# Mutating a nanobody against a bacterial HTH gntR-type domain-containing protein

Target sequence: MKFKESKSIYLQIADRICDEILQGQYPEEERIPSVREYAGTVEVNANTVVRTYDYLQGLEIIYNKRGIGYFVSTGAKERIITLRKDTFLHEDLPEFFRQLKTLEISMDEIDKMYKKYLEQQ

Starting nanobody, numbered sequentially rather than by an antibody scheme: QVQLVESGGGLVRPGGSLRLSCAASGSTFRIYAMGWYRQAPGKQRELVARIFNDGSTRYADSVKGRFTISRDNAKNAVYLQMNSLKPEDTAVYYCNAIKVGRDGGDYWGQGTQVTVSS

In silico complex, binder last:
Amino acid sequence: MKFKESKSIYLQIADRICDEILQGQYPEEERIPSVREYAGTVEVNANTVVRTYDYLQGLEIIYNKRGIGYFVSTGAKERIITLRKDTFLHEDLPEFFRQLKTLEISMDEIDKMYKKYLEQQ
Amino acid sequence: QVQLVESGGGLVRPGGSLRLSCAASGSTFRIYAMGWYRQAPGKQRELVARIFNDGSTRYADSVKGRFTISRDNAKNAVYLQMNSLKPEDTAVYYCNAIKVGRDGGDYWGQGTQVTVSS
Repeated sequence: MKFKESKSIYLQIADRICDEILQGQYPEEERIPSVREYAGTVEVNANTVVRTYDYLQGLEIIYNKRGIGYFVSTGAKERIITLRKDTFLHEDLPEFFRQLKTLEISMDEIDKMYKKYLEQQ
Repeated sequence: QVQLVESGGGLVRPGGSLRLSCAASGSTFRIYAMGWYRQAPGKQRELVARIFNDGSTRYADSVKGRFTISRDNAKNAVYLQMNSLKPEDTAVYYCNAIKVGRDGGDYWGQGTQVTVSS
């Protein structure tokens, strides 16, 4: 029997930070909260935020100035969008298509629903 | 999940070249940002090179002009061509993969030893 794991907490925090960057809360080249400050804000162990910041550094979304703090990388907004778009198109969209095929939902139905969604924005 | 297996390490004289390979399996390779890190004895692991999904690359200053990272999405592989090797390049080299999304995270190989010595 296979079990699904929930998405790791450090990845959920990483997604939140990426959203905050995209929304303009943390402009490019500006400081983000310290590990301790962010851990207090989201009420998690500081080691979880260390893990999160290491992950974001590996993607060059943030960088560290030793002894000073963490900062948003130049180009971080575009990198977040590009990474998310690529994952969506190559991972999420194929799963969506598989479900449409299984449920016998036509793309004509989806087109109608998307046009209606756009009208309600 | 992605699994990563490095190869191509070895002993080489200063000024020589090596090509490291990393084979990836278990997941869609193209959506990972791939990279090479290295760790010398008594030192912290450091990024050597990164190649993103779109093919853009980054290098540590200490290796610019000598090392080239590349990827082959059809073969699910990433490579590090290391030229003009120096004794200070001696380290264990680790393949790294990072992606975003619902199965996101970072993943590491077991490492391959590179030794540059007379």

Every structure and binding effect described here was computed, not measured.

## CDR3 and its neighbouring loops

The first mutant was Gly101Ser + Asp106Phe. In the starting nanobody, the initial reference, Gly101 made a backbone hydrogen bond to target Lys7, and Asp106 a salt bridge to target Arg51. One would expect this mutant to bind far more weakly. It had no reliable docked arrangement; losing the bridge or the glycine's flexibility might be responsible.

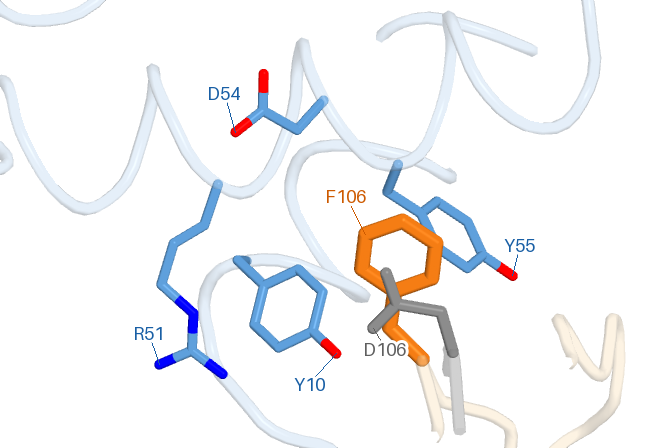
Asp106Phe near target Tyr10, Arg51, Asp54 and Tyr55, with the old side chain gray, the new orange and target residues blue. These views use one predicted model apiece and draw its polar contacts as dashes; the text counts only contacts that most of the models share.

Ile98Phe + Arg102Leu replaced an isoleucine resting on target Tyr55, Gly58 and Leu59, and an arginine that lay against target Glu91 and paired with Asp92. With these mutations, predicted binding fell sharply. No convincing complex emerged. The ring may have crowded a snug site, while leucine could not pair with an acid.

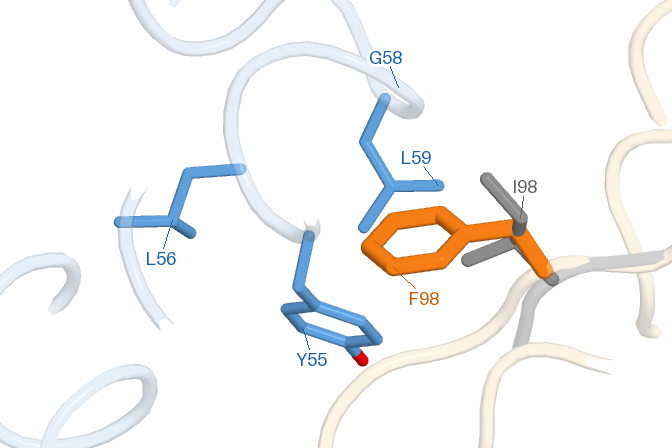
Ile98Phe, overlaid on the earlier pose, with target Tyr55, Leu56, Gly58 and Leu59.

In Ile31Phe + Gly105Tyr, the original isoleucine sat against target Asp86, His90 and Glu91, and the glycine grazed target Tyr10, Leu11 and Tyr55. The predicted result was a large setback. The binder's placement became uncertain, perhaps because one or both rings lacked room.

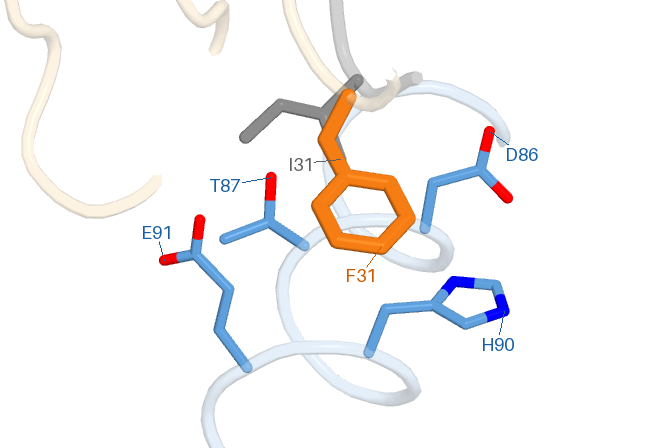
Ile31Phe with target Asp86, Thr87, His90 and Glu91.

Arg30Tyr + Phe52Ser removed an arginine that packed against and hydrogen-bonded to target His90, and a ring covering target Leu59, Glu60 and Arg79. Relative to the reference, the modelled interaction was much weaker. There was no dependable pose to inspect, though serine would supply little of the ring's nonpolar surface.

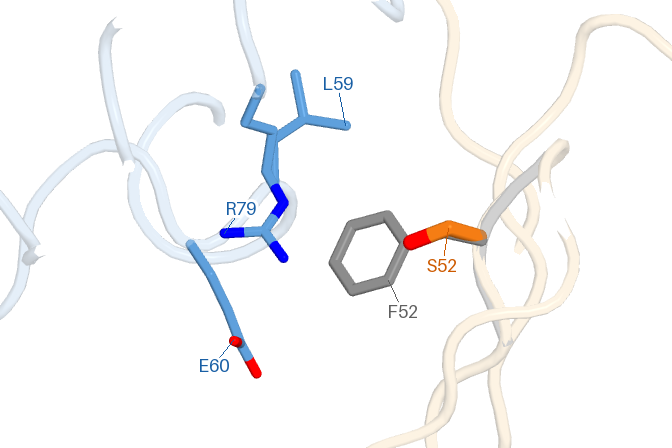
Phe52Ser, overlaid on the earlier pose, with target Leu59, Glu60 and Arg79.

Consider next Gly101Asp + Gly104Tyr, at the glycine bonded to target Lys7 and another that brushed target Leu11. The pair badly hurt predicted binding. Again the binder found no clear position. Glycine permits tight turns that other residues resist, which this loop may have needed.

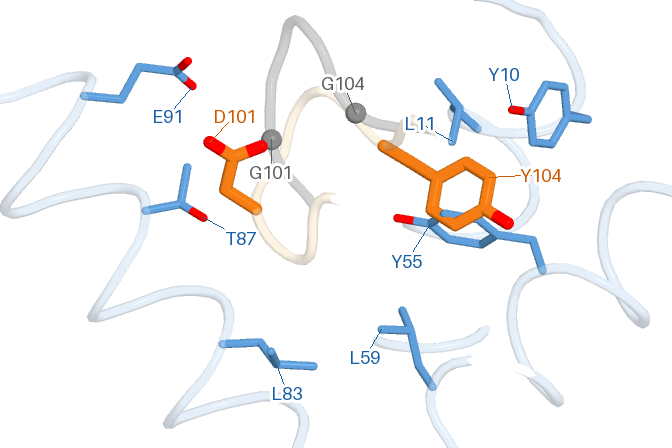
Gly101Asp + Gly104Tyr, overlaid on the earlier pose, with target residues including Tyr10, Leu11, Tyr55 and Glu91.

## Around target Leu59, Glu60 and Arg79

Phe52Leu + Ser56Phe changed the ring over target Leu59, Glu60 and Arg79, and a serine with no consistent partner. Afterwards, the binder was predicted to hold on more tightly, and this mutant became the reference. Leu52 kept those contacts, and Phe56 lay against Glu60. Binder Arg50 gained packing on target Gly58 and Glu60 and a salt bridge to the latter, while binder Arg58 no longer sat near the like-charged target Arg79. Better packing and charge pairing probably helped, though neither mutation was tested alone.

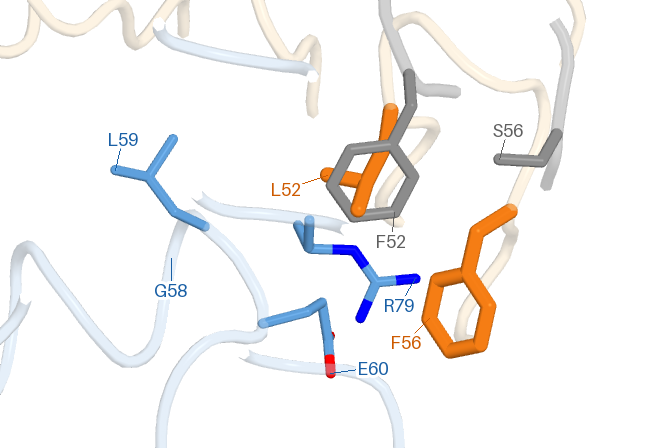
Phe52Leu + Ser56Phe with target Gly58, Leu59, Glu60 and Arg79.

Leu52Asp put an acid where leucine touched target Leu59, Glu60 and Arg79. One would expect much weaker binding from this mutant. It gave no trustworthy pose. Although Arg79 offered a positive charge, aspartate presumably sacrificed nonpolar packing and repelled Glu60.

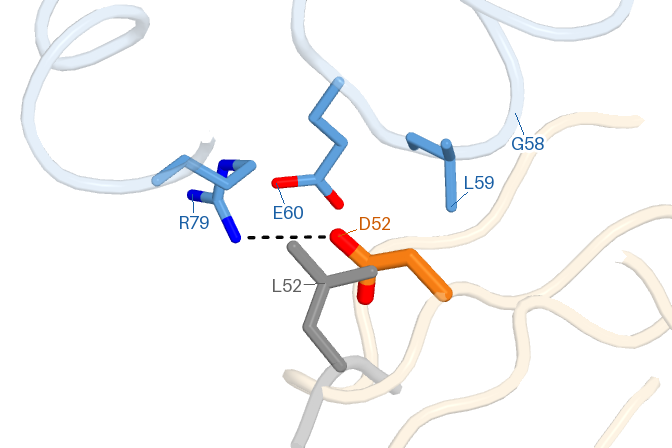
Leu52Asp with target Gly58, Leu59, Glu60 and Arg79.

Ala33Val enlarged a CDR1 residue that only just reached target Gly58 and Leu59. With this mutation, predicted binding went up, and it was carried into the reference. Val33 and binder Val100 now both packed on Leu59. Binder Leu52 left that residue, and binder Asp54 lost a salt bridge to target Arg79. Valine likely filled a small hydrophobic gap, outweighing those losses.

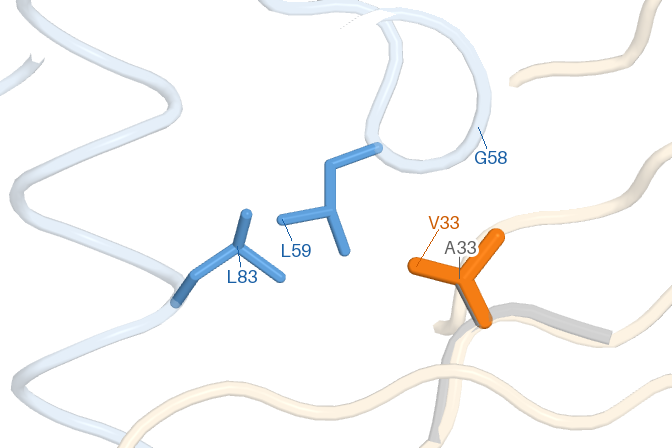
Ala33Val with target Gly58, Leu59 and Leu83.

## The CDR3 flank, CDR1 and CDR2

Asp103Gly + Gly105Pro altered an aspartate by then paired with target Lys4, and the glycine skimming target Tyr10, Leu11 and Tyr55. In sum, the prediction was a major setback. Gly103 merely brushed Leu11, Pro105 brushed Tyr10, and binder Val100 left target Leu59. New polar contacts to target Arg79, Asp86 and Thr87 apparently could not offset the lost bridge or proline's constraint on the loop.

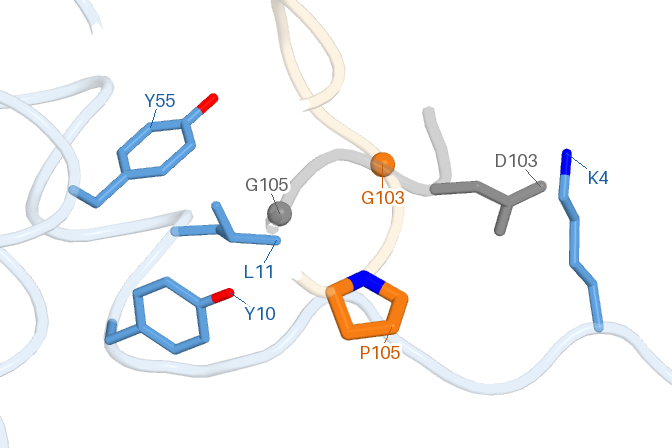
Asp103Gly + Gly105Pro with target Lys4, Tyr10, Leu11 and Tyr55.

For Tyr32Glu + Asp106Thr, the tyrosine had no lasting target contact, and the aspartate now only grazed target Tyr10. The modelled interaction was neither stronger nor weaker than the reference's, so the pair was not kept. Glu32 lay on target Leu59 and Leu83, and Thr106 brushed target Tyr10 and Tyr55. Binder Phe29 and Arg30 gained contacts along the target's Leu83–Glu91 stretch, while Arg30 and Ile31 lost packing on target His90. The exchange seems to have balanced out.

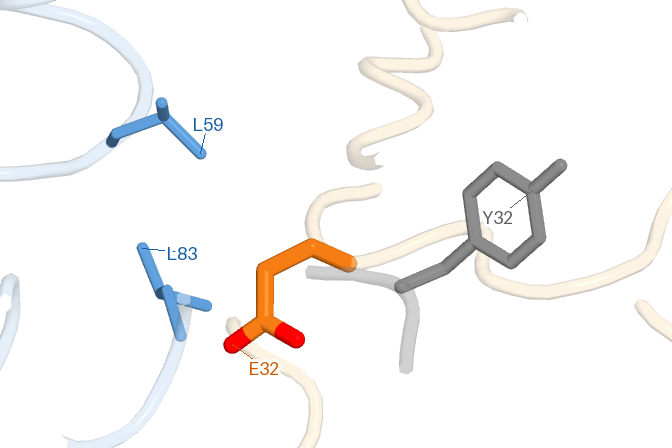
Tyr32Glu with target Leu59 and Leu83.

Take Leu52Asn + Arg58Asn, where the leucine rested on target Arg79 and the arginine formed a salt bridge with target Glu60. These mutations greatly harmed predicted binding. Asn52 scarcely reached either residue, and Asn58 offered Glu60 only a hydrogen bond. The short amides probably gave up too much packing and charge, despite a bond from binder Asn53 to target Asp86.

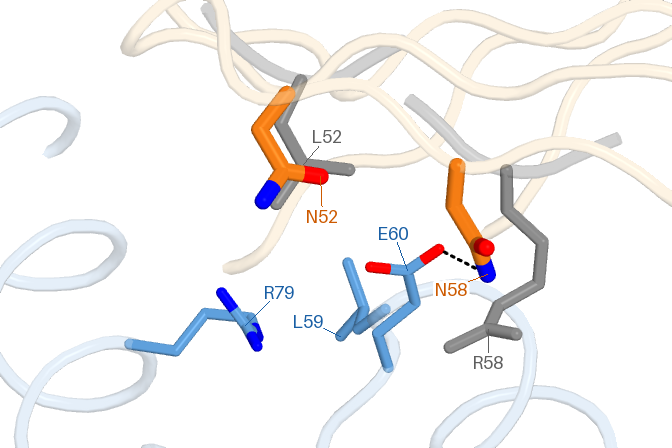
Leu52Asn + Arg58Asn with target Leu59, Glu60 and Arg79.

Asp106Thr alone revisited the residue grazing target Tyr10. After it, the binder was predicted to hold on about as tightly as the reference, which stayed in place. Threonine made only glancing contact with target Tyr10 and Tyr55, suggesting a peripheral position, and implying that Tyr32Glu had been roughly neutral too.

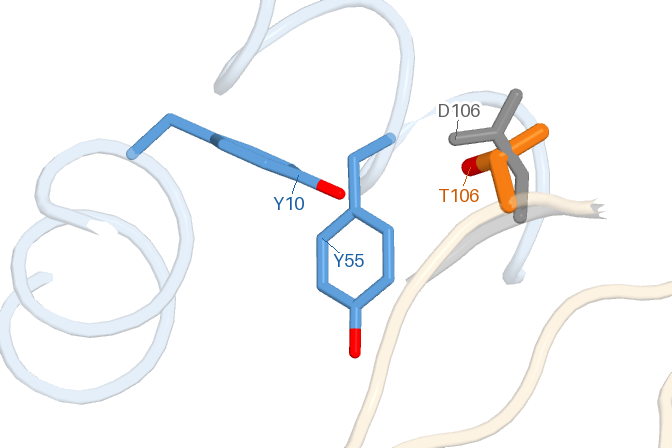
Asp106Thr with target Tyr10 and Tyr55.

## Along target Tyr55 to Glu60

Arg50Asn shortened a residue that hydrogen-bonded to the backbone of target Gly58, packed on Gly58 and Glu60, and paired with Glu60's charge. One would expect this mutant to bind far less tightly. Asn50 kept only the backbone bond. The pose shifted, and despite some new contacts, binder Ile98 left target Gly58 and Leu59. Arginine's reach and charge therefore seemed important.

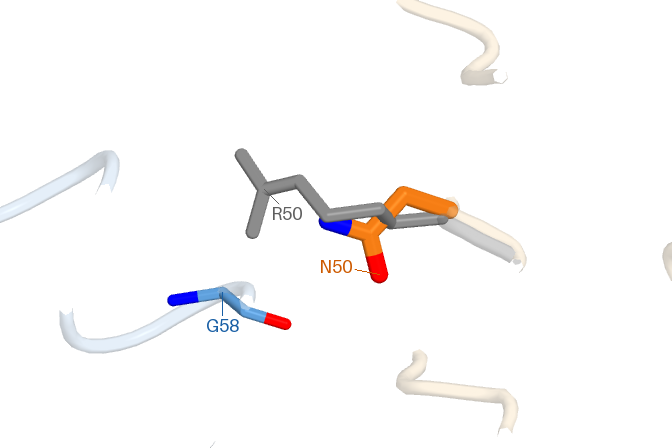
Arg50Asn with target Gly58, the old binder overlaid on the new pose.

Arg50Ser + Asp106Ser replaced the same arginine on target Gly58 and Glu60, along with the aspartate near target Tyr10. With both mutations, predicted binding went down. Ser50 hardly reached Glu60, and Ser106 still skimmed Tyr10. Losing the arginine was the likelier cause, though the contacts did not explain why this mutant suffered less than Arg50Asn.

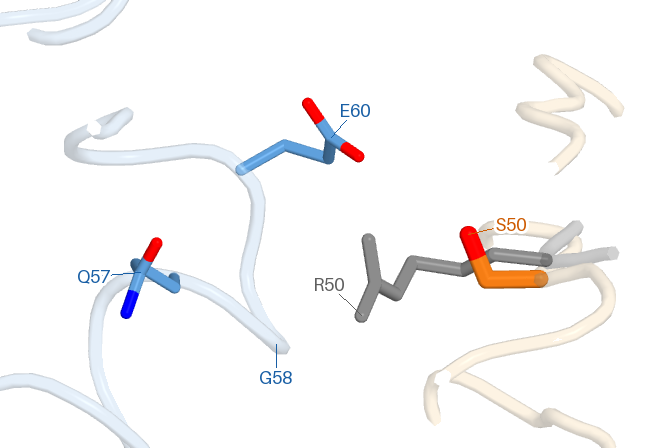
Arg50Ser with target Gln57, Gly58 and Glu60.

Val33Ile added one carbon to the side chain lying on target Leu59. The computed verdict was a large setback. Ile33 still touched Leu59, but binder Ile98 lost that contact, Lys99 lost its backbone bond to target Tyr55, and Arg50 stopped packing on target Glu60. Isoleucine probably overfilled the gap and displaced its neighbours.

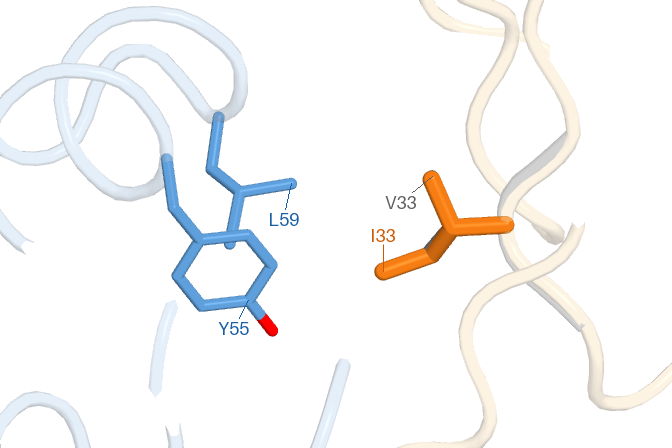
Val33Ile with target Tyr55 and Leu59, the old binder overlaid on the new pose.

In Gly101Leu + Gly105Asp, the first glycine lightly touched target Lys7 and Thr87, and the second target Tyr10, Leu11 and Tyr55. Against the reference, the predicted interaction was far weaker. Leu101 packed on target Tyr55 and Leu59 and made a backbone bond to Tyr55, while Asp105 found no stable partner. Binder Ile98 lost target Gly58 and Leu59, and Arg50 its packing on Glu60, so the new contacts may have displaced more useful ones.

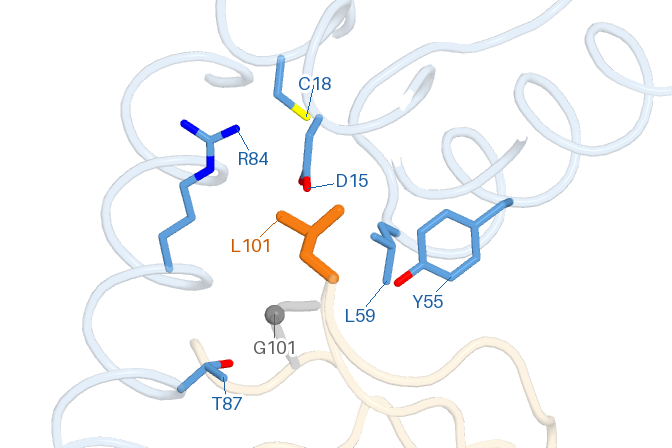
Gly101Leu with target residues including Tyr55, Leu59, Arg84 and Thr87.

## The whole interface

The best design carried Ala33Val + Phe52Leu + Ser56Phe. It was predicted to bind far better than the start, with moderate confidence in its interface.

Final sequence: QVQLVESGGGLVRPGGSLRLSCAASGSTFRIYVMGWYRQAPGKQRELVARILNDGFTRYADSVKGRFTISRDNAKNAVYLQMNSLKPEDTAVYYCNAIKVGRDGGDYWGQGTQVTVSS

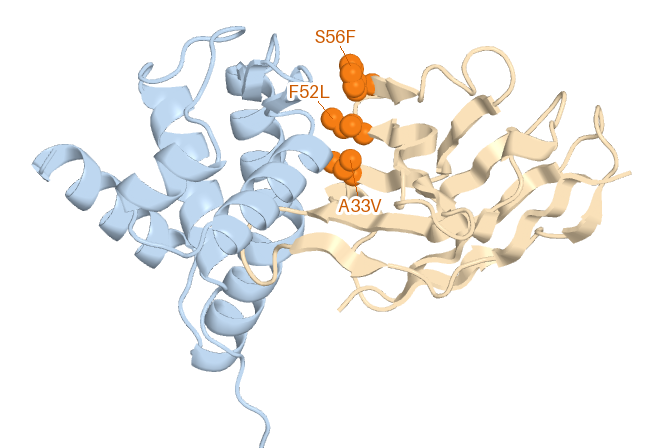
The final complex, with the target pale blue, the binder pale orange and mutated side chains as orange spheres.

The predictions favored closely fitted hydrophobic residues around target Tyr55, Leu59 and Leu83, supplied by binder Val33, Ile98 and Val100. At position 33, valine beat both alanine and isoleucine. Target Glu60 was best served by long, positive side chains, binder Arg50 and Arg58, with Phe56 alongside and a nonpolar residue at 52 against target Arg79. Further out, binder Arg30 and Ile31 met target His90, Lys99 paired with target Glu91, and Asp103 with target Lys4. Binder positions 32 and 106 appeared to tolerate the glutamate and threonine tried there.

The predictions argued against shortening Arg50, making position 52 polar or acidic, or enlarging position 33 beyond valine. Rings at 31 or 98 and replacements of the CDR3 glycines also fared poorly, though these were tested only in pairs.